Scientist: The target is the molecular chaperone Skp from Pseudomonadota: MRSIWLGFFCLLLYGSQATAADFKVGYVQVDKLLQEAPQTAETGKKLEKEFSPRSLELDKLQKQIRDLESQLDHDRATSMTEAERRQKERQLNNSRLEFQSKQRELREDINLRKNEELALLQERINKAVQTVAESEGYDLVAYSGVAYASKRIDITDKVLKLLGKK

The starting binder is a nanobody: EVQLVESGGGLVQPGRSLTLSCAASGFTFSGYAMGWYRQAPGKQRELVAAIFGSLKNYIDSVRGRFTISRDNAKNSIYLQMNSLRPEDTALYYCARMSLFGMGPGSANYWGQGTQVTVSS

Where do they meet?

Colleague: On a helical surface spanning roughly target residues 34 to 66 and 103 to 121. Numbering runs sequentially along each chain, with no antibody scheme. In the binder's CDR1, T28 and Y32 rest on target A41. In CDR2, F52 meets target L47, and L55 meets target I110. CDR3 places L99 against target T40 and T43, and F100 against target K114 and L118, while binder R96, N108 and Y109 make polar contacts around target Q35 and E36. All structures and effects here are computed predictions, plausible but unconfirmed by measurement.

Scientist: Is the effect of R96N/F100L on affinity positive, negative, or null?

Colleague: Negative, by prediction. Binder R96 forms a salt bridge with target E36, and F100 lies against target K114 and L118. The mutant has no reliable pose, so its contacts are unknown. Losing either the charge or the aromatic ring could be responsible. The starting sequence remains the working design.

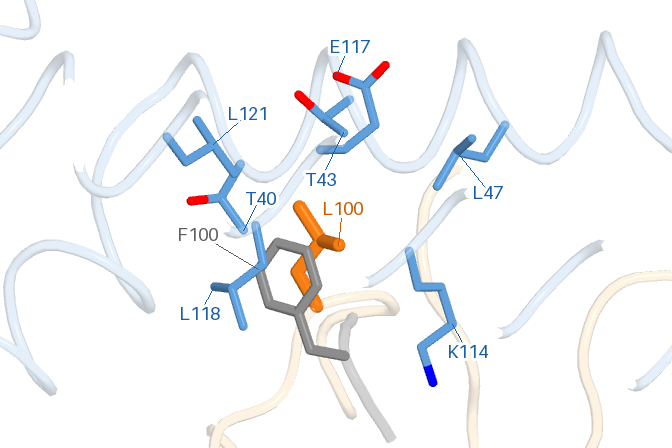
F100L is shown near target K114, L118 and L121, with the old side chain gray, the new one orange and target residues blue. Throughout, dashed lines are the polar contacts of just the one model drawn; the text follows the consensus of the predictions, so the two can differ.

Scientist: Rate S54R as a modification to the binder's binding.

Colleague: Beneficial, most likely. In CDR2, serine only grazes target S55. Arginine reaches target L56 and forms a salt bridge with target D59, so its length and positive charge seem to suit this spot. S54R enters the working design.

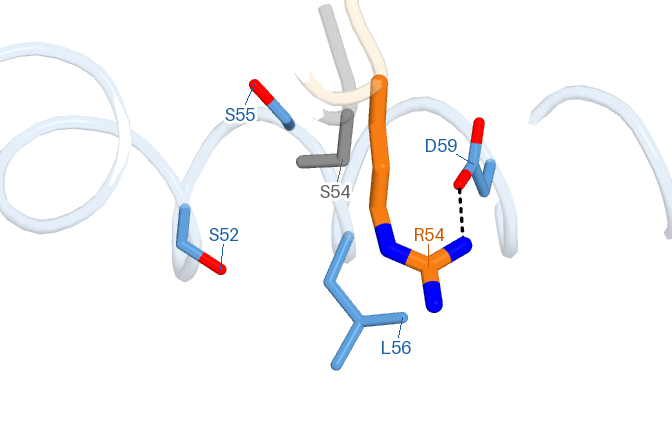
S54R is shown with target S52, S55, L56 and D59.

Scientist: Could N57R/L99D cost the binder some of its grip?

Colleague: Yes, the predicted grip loosens greatly. Binder N57 hydrogen-bonds to target R107, while L99 nestles against target T40, T43 and G44, its backbone bonding to target K114. The mutant cannot be placed with confidence. Arginine may repel target R107, and aspartate may bury a charge where leucine fits, but the effects cannot be separated. Neither is kept.

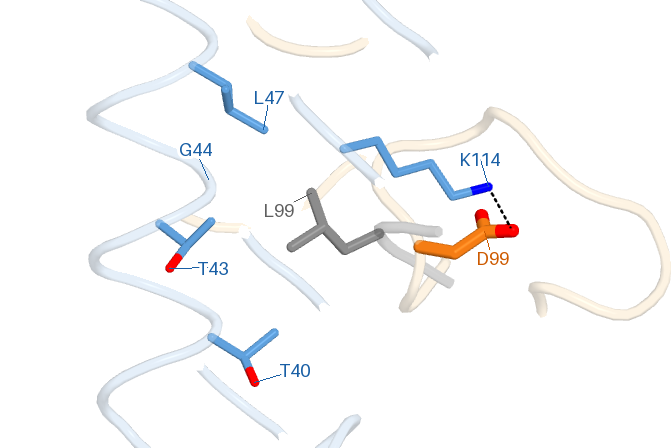
L99D is shown among target T40, T43, G44, L47 and K114.

Scientist: Would L99T hurt how this binder sticks to the target?

Colleague: No, no real effect is expected. The shorter threonine only brushes target T40, G44 and K114, giving up leucine's close fit. Meanwhile binder Y32 settles against target T40, which may compensate. The working design keeps leucine.

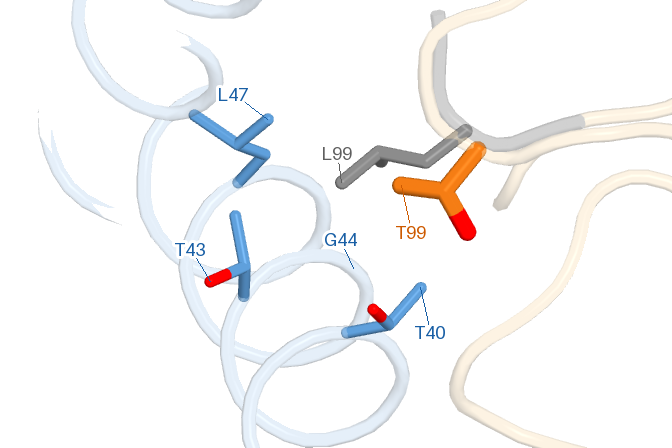
L99T is shown with target T40, T43, G44 and L47.

Scientist: Is G31K positive, negative, or null for affinity?

Colleague: Strongly negative, as modelled. This CDR1 glycine sits just within reach of target A41, G44 and K45, and with lysine no dependable pose emerges. There may be too little room for a side chain so close to the helix. Glycine stays.

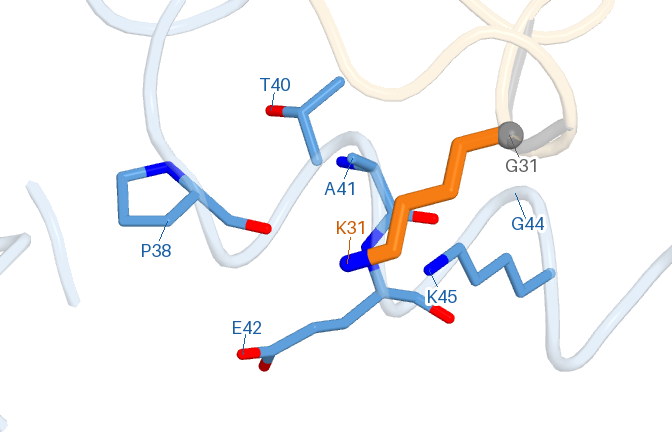
G31K is laid onto the earlier design's pose beside target A41, G44 and K45.

Scientist: How do you rate G31Y for binding?

Colleague: Very harmful, the prediction says. Glycine's light contacts again give way to an uncertain pose. Since uncharged tyrosine fares as lysine does, crowding or a need for glycine's backbone flexibility seems a better explanation than charge alone. The working design is unchanged.

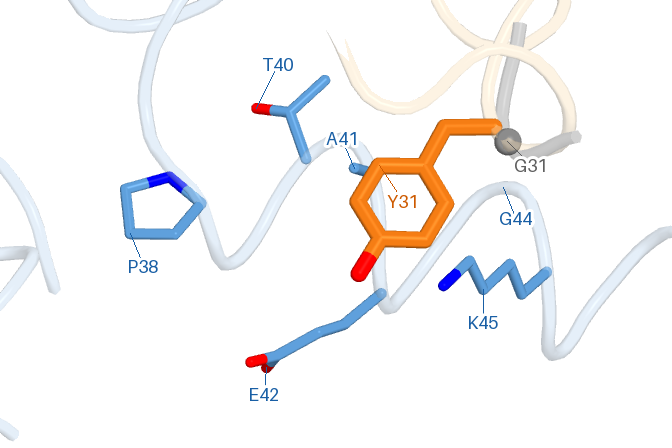
G31Y is laid onto the earlier design's pose beside target A41, G44 and K45.

Scientist: Could Y32Q/F100Y weaken the binder's hold?

Colleague: No, the modelled hold tightens. Binder Y32 bonds to the backbone of target Q35 and leans on target A41, whereas glutamine makes no lasting contact in this mutant. At binder position 100, tyrosine retains target L118 and L121 and exchanges target K114 for T40 and E117. A ring with a polar tip plausibly suits that mixed surface. Elsewhere, the binder's G31 backbone gains a hydrogen bond to target E48, and binder F52 and L55 pick up target I110 and R107, respectively. Both replacements carry forward, and neither can take sole credit.

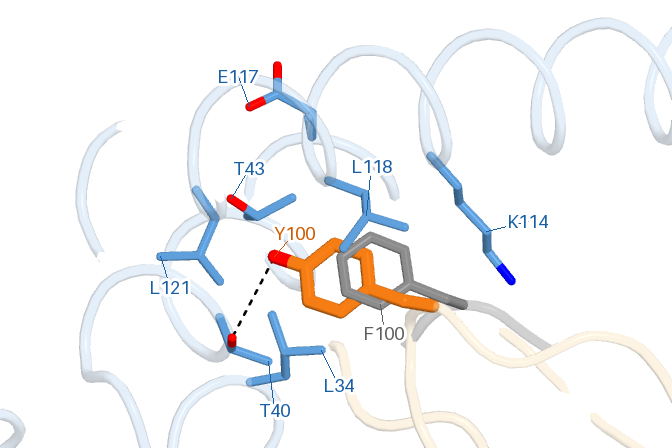
F100Y is shown with target T40, K114, E117, L118 and L121.

Scientist: Would F52Y/R54S hurt binding?

Colleague: Yes, it's predicted to hurt badly. Binder F52 sits against target L47, E48 and I110, and R54 pairs with target D59. In the mutant the pose shifts. Tyrosine bonds to the backbone of target F51 and S52, and serine finds hydrogen bonds with target D59, Q62 and Q103. However, binder G31 loses its bond to target E48, and binder L99 slides from target T40 and T43 to L47 and E48. The new bonds apparently fail to repay the disturbed fit. Both replacements are dropped.

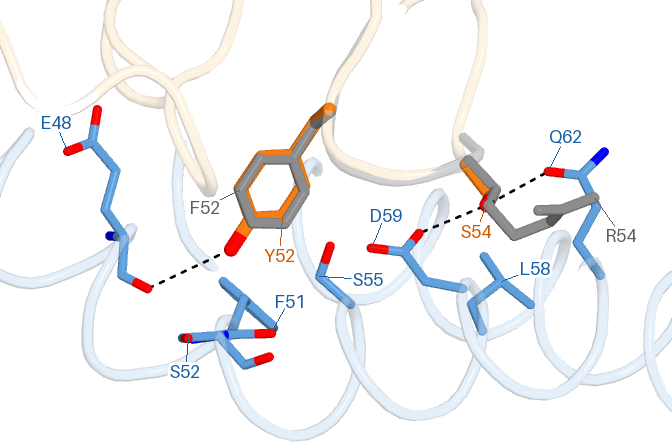
F52Y/R54S is shown with the old binder laid onto the new pose, near target F51, S52, D59 and Q62.

Scientist: Is the effect of T28E/G31E positive, negative, or null?

Colleague: Predicted negative, by a wide margin. Binder T28 skims target A41 and K45, and the G31 backbone bonds to target E48. The mutant yields no trustworthy pose. Another side chain at binder position 31 fits the crowding explanation, and target E48 might repel the added acid, though T28E could contribute too. Neither is retained.

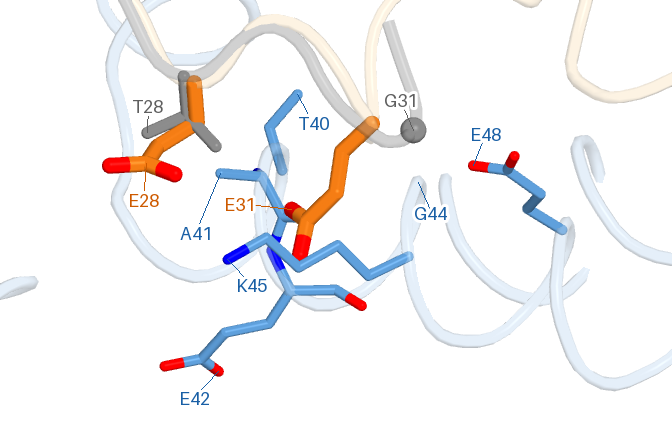
T28E/G31E is laid onto the earlier design's pose near target A41, K45 and E48.

Scientist: Rate L55W/K56H as a change to binding.

Colleague: Neutral, going by the prediction. Binder L55 rests on target R107, and tryptophan extends that to target L106 and I110. Binder K56 is only loosely near target Q103 and R107, while histidine bonds through its backbone to target Q103. Binder R54 also gains contact with target S52, but N57 loses its bond to target R107. Gains and losses may cancel, and the working design stands.

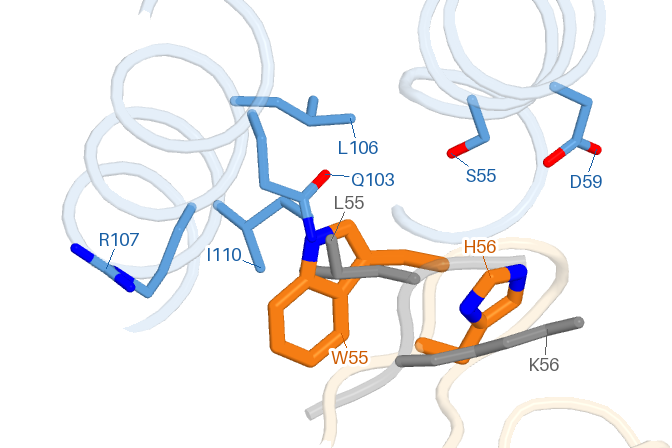
L55W/K56H is shown with target Q103, L106, R107 and I110.

Scientist: Could N108L cost the binder some grip?

Colleague: Yes, the grip is expected to loosen. This CDR3 asparagine both touches target Q35 and hydrogen-bonds to it. Leucine preserves the touch, but its side chain cannot make the bond. That loss probably matters, even though binder Y109 gains a hydrogen bond to target E36. Asparagine stays.

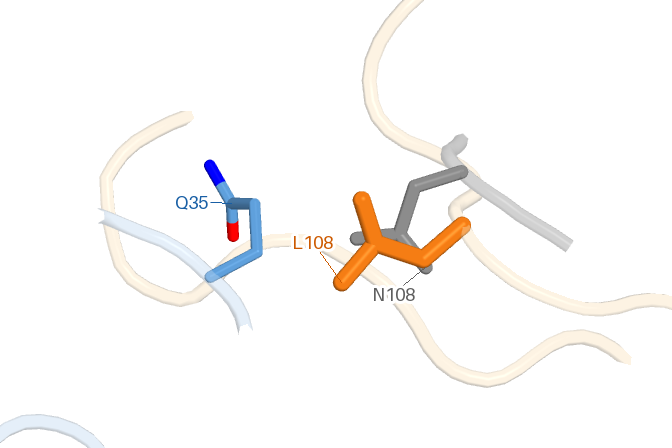
N108L is shown beside target Q35.

Scientist: Would L55Y hurt how the binder sticks?

Colleague: No, it's predicted to help, actually. Where leucine meets target R107, tyrosine spreads across target L106, R107 and I110. The salt bridge to target D59 passes from binder R54 to K56, and R54 trades contact with target S55 for a hydrogen bond to target S52. Binder F52 loses contact with target I110. The ring may suit this largely hydrocarbon patch, but tryptophan reaches the same residues without a gain when paired with K56H, so coverage alone doesn't explain it. L55Y joins the working design.

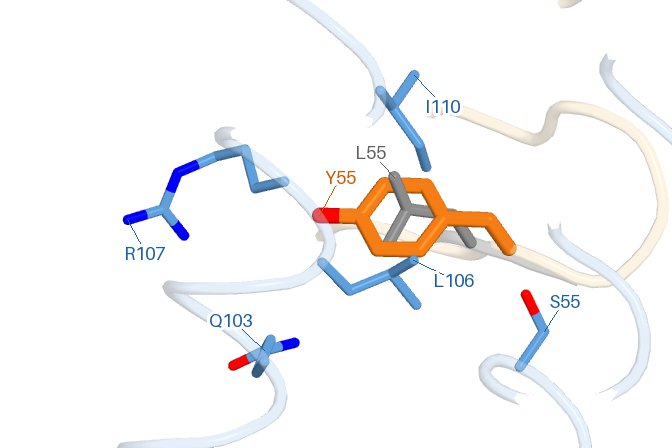
L55Y is shown with target L106, R107 and I110.

Scientist: Is R96Y/G101E positive, negative, or null for affinity?

Colleague: Sharply negative, as computed. Binder R96 now lies against target Q35, and tyrosine finds no stable partner. At binder position 101, glutamate, like glycine, hardly reaches target K114. The losses spread: binder Q32, by now bonded to target Q35, lets go, as do R54 from target S52 and L99 from target T40. The pair may disturb how CDR3 seats the binder, and it is left out.

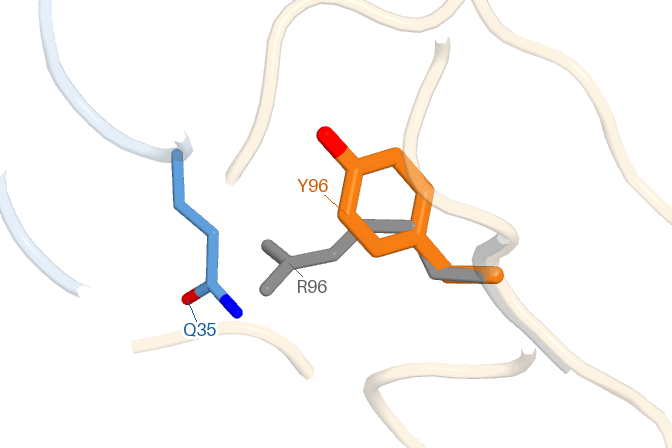
R96Y is shown beside target Q35.

Scientist: How would you rate N57E?

Colleague: Beneficial, according to the prediction. In the working design, binder N57 no longer has a persistent target contact. Glutamate lies along target R107 and forms a salt bridge with it. Charge pairing is the likely reason, consistent with the poor showing of arginine here, although that came with L99D. N57E is carried forward.

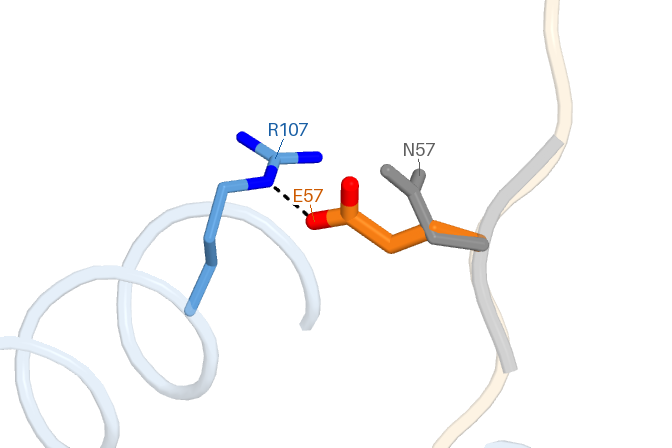
N57E is shown beside target R107.

Scientist: Could G53E loosen the binder's grip?

Colleague: Yes, the predicted grip loosens considerably. Binder G53 makes only glancing contact with target E48. Glutamate presses against that residue, bringing negative charges together, so repulsion is the probable cause, perhaps with crowding. The working design keeps glycine.

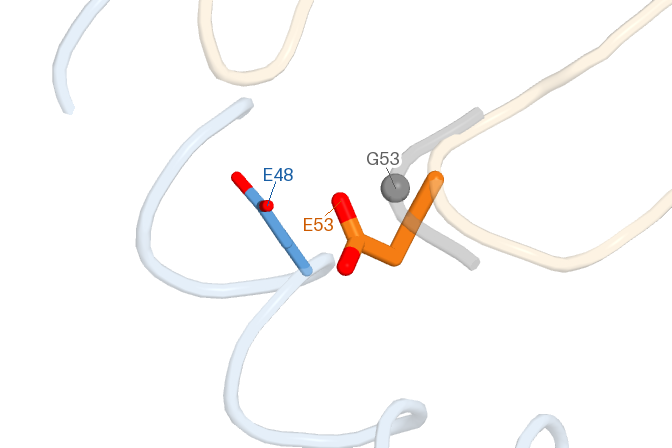
G53E is shown beside target E48.

Scientist: Would Y55M hurt binding?

Colleague: Yes, it's expected to hurt. Binder Y55 now covers target L58, L106, R107 and I110. Methionine covers much the same patch, with target Q103 in place of L58. Binder R54 regains target S55, but binder K56 loses both its salt bridge to target D59 and its backbone bond to target Q103, and E57 no longer lies snugly along target R107. The rigid ring may support its neighbours better than a flexible chain does. Tyrosine stays.

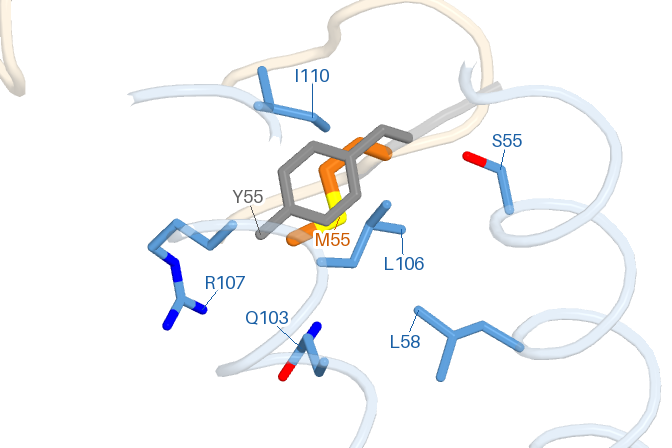
Y55M is shown with target L58, Q103, L106, R107 and I110.

Scientist: Which design is best overall?

Colleague: The one carrying Y32Q/S54R/L55Y/N57E/F100Y. It is predicted to be far better than the start, with a confidently modelled interface. Its sequence is: EVQLVESGGGLVQPGRSLTLSCAASGFTFSGQAMGWYRQAPGKQRELVAAIFGRYKEYIDSVRGRFTISRDNAKNSIYLQMNSLRPEDTALYYCARMSLYGMGPGSANYWGQGTQVTVSS

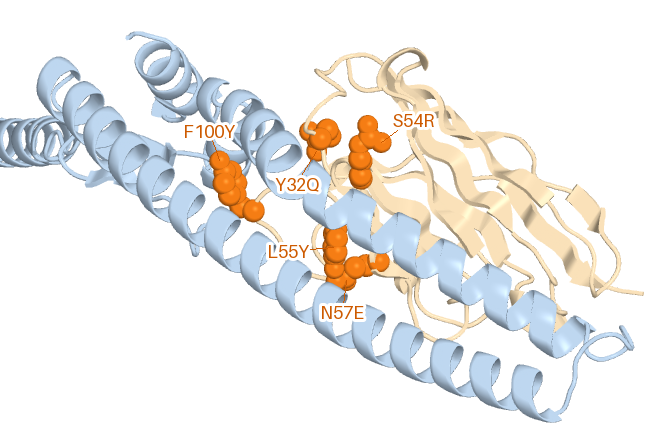
The whole final complex is shown with the target pale blue, the binder pale orange and side chains that differ from the start as orange spheres.

Scientist: So what does this target want from a binder?

Colleague: The predictions favor aromatic and aliphatic side chains laid across its helices. Binder F52 spans target G44, L47, E48, I110 and K114. Tyrosine at binder position 55 covers the patch around target L106 and I110, while Y100 rests on target L118 and L121 and hydrogen-bonds to target T40. Binder L99 fits beside target T40 and T43, although threonine is tolerated.

Around that core, they favor matched charges and hydrogen bonds: binder E57 opposite target R107, K56 opposite target D59, and the amides of Q32 and N108 bonding to target Q35, with binder R96 alongside. Arginine at binder position 54 helps when introduced, though it is not among the final design's main contacts.

They disfavor large side chains at binder G31, an acid at binder G53 facing target E48, leucine at binder 108 and methionine in place of binder Y55. Aspartate at binder 99 and replacements of binder F52 or R96 also look risky, but that evidence comes only from paired changes.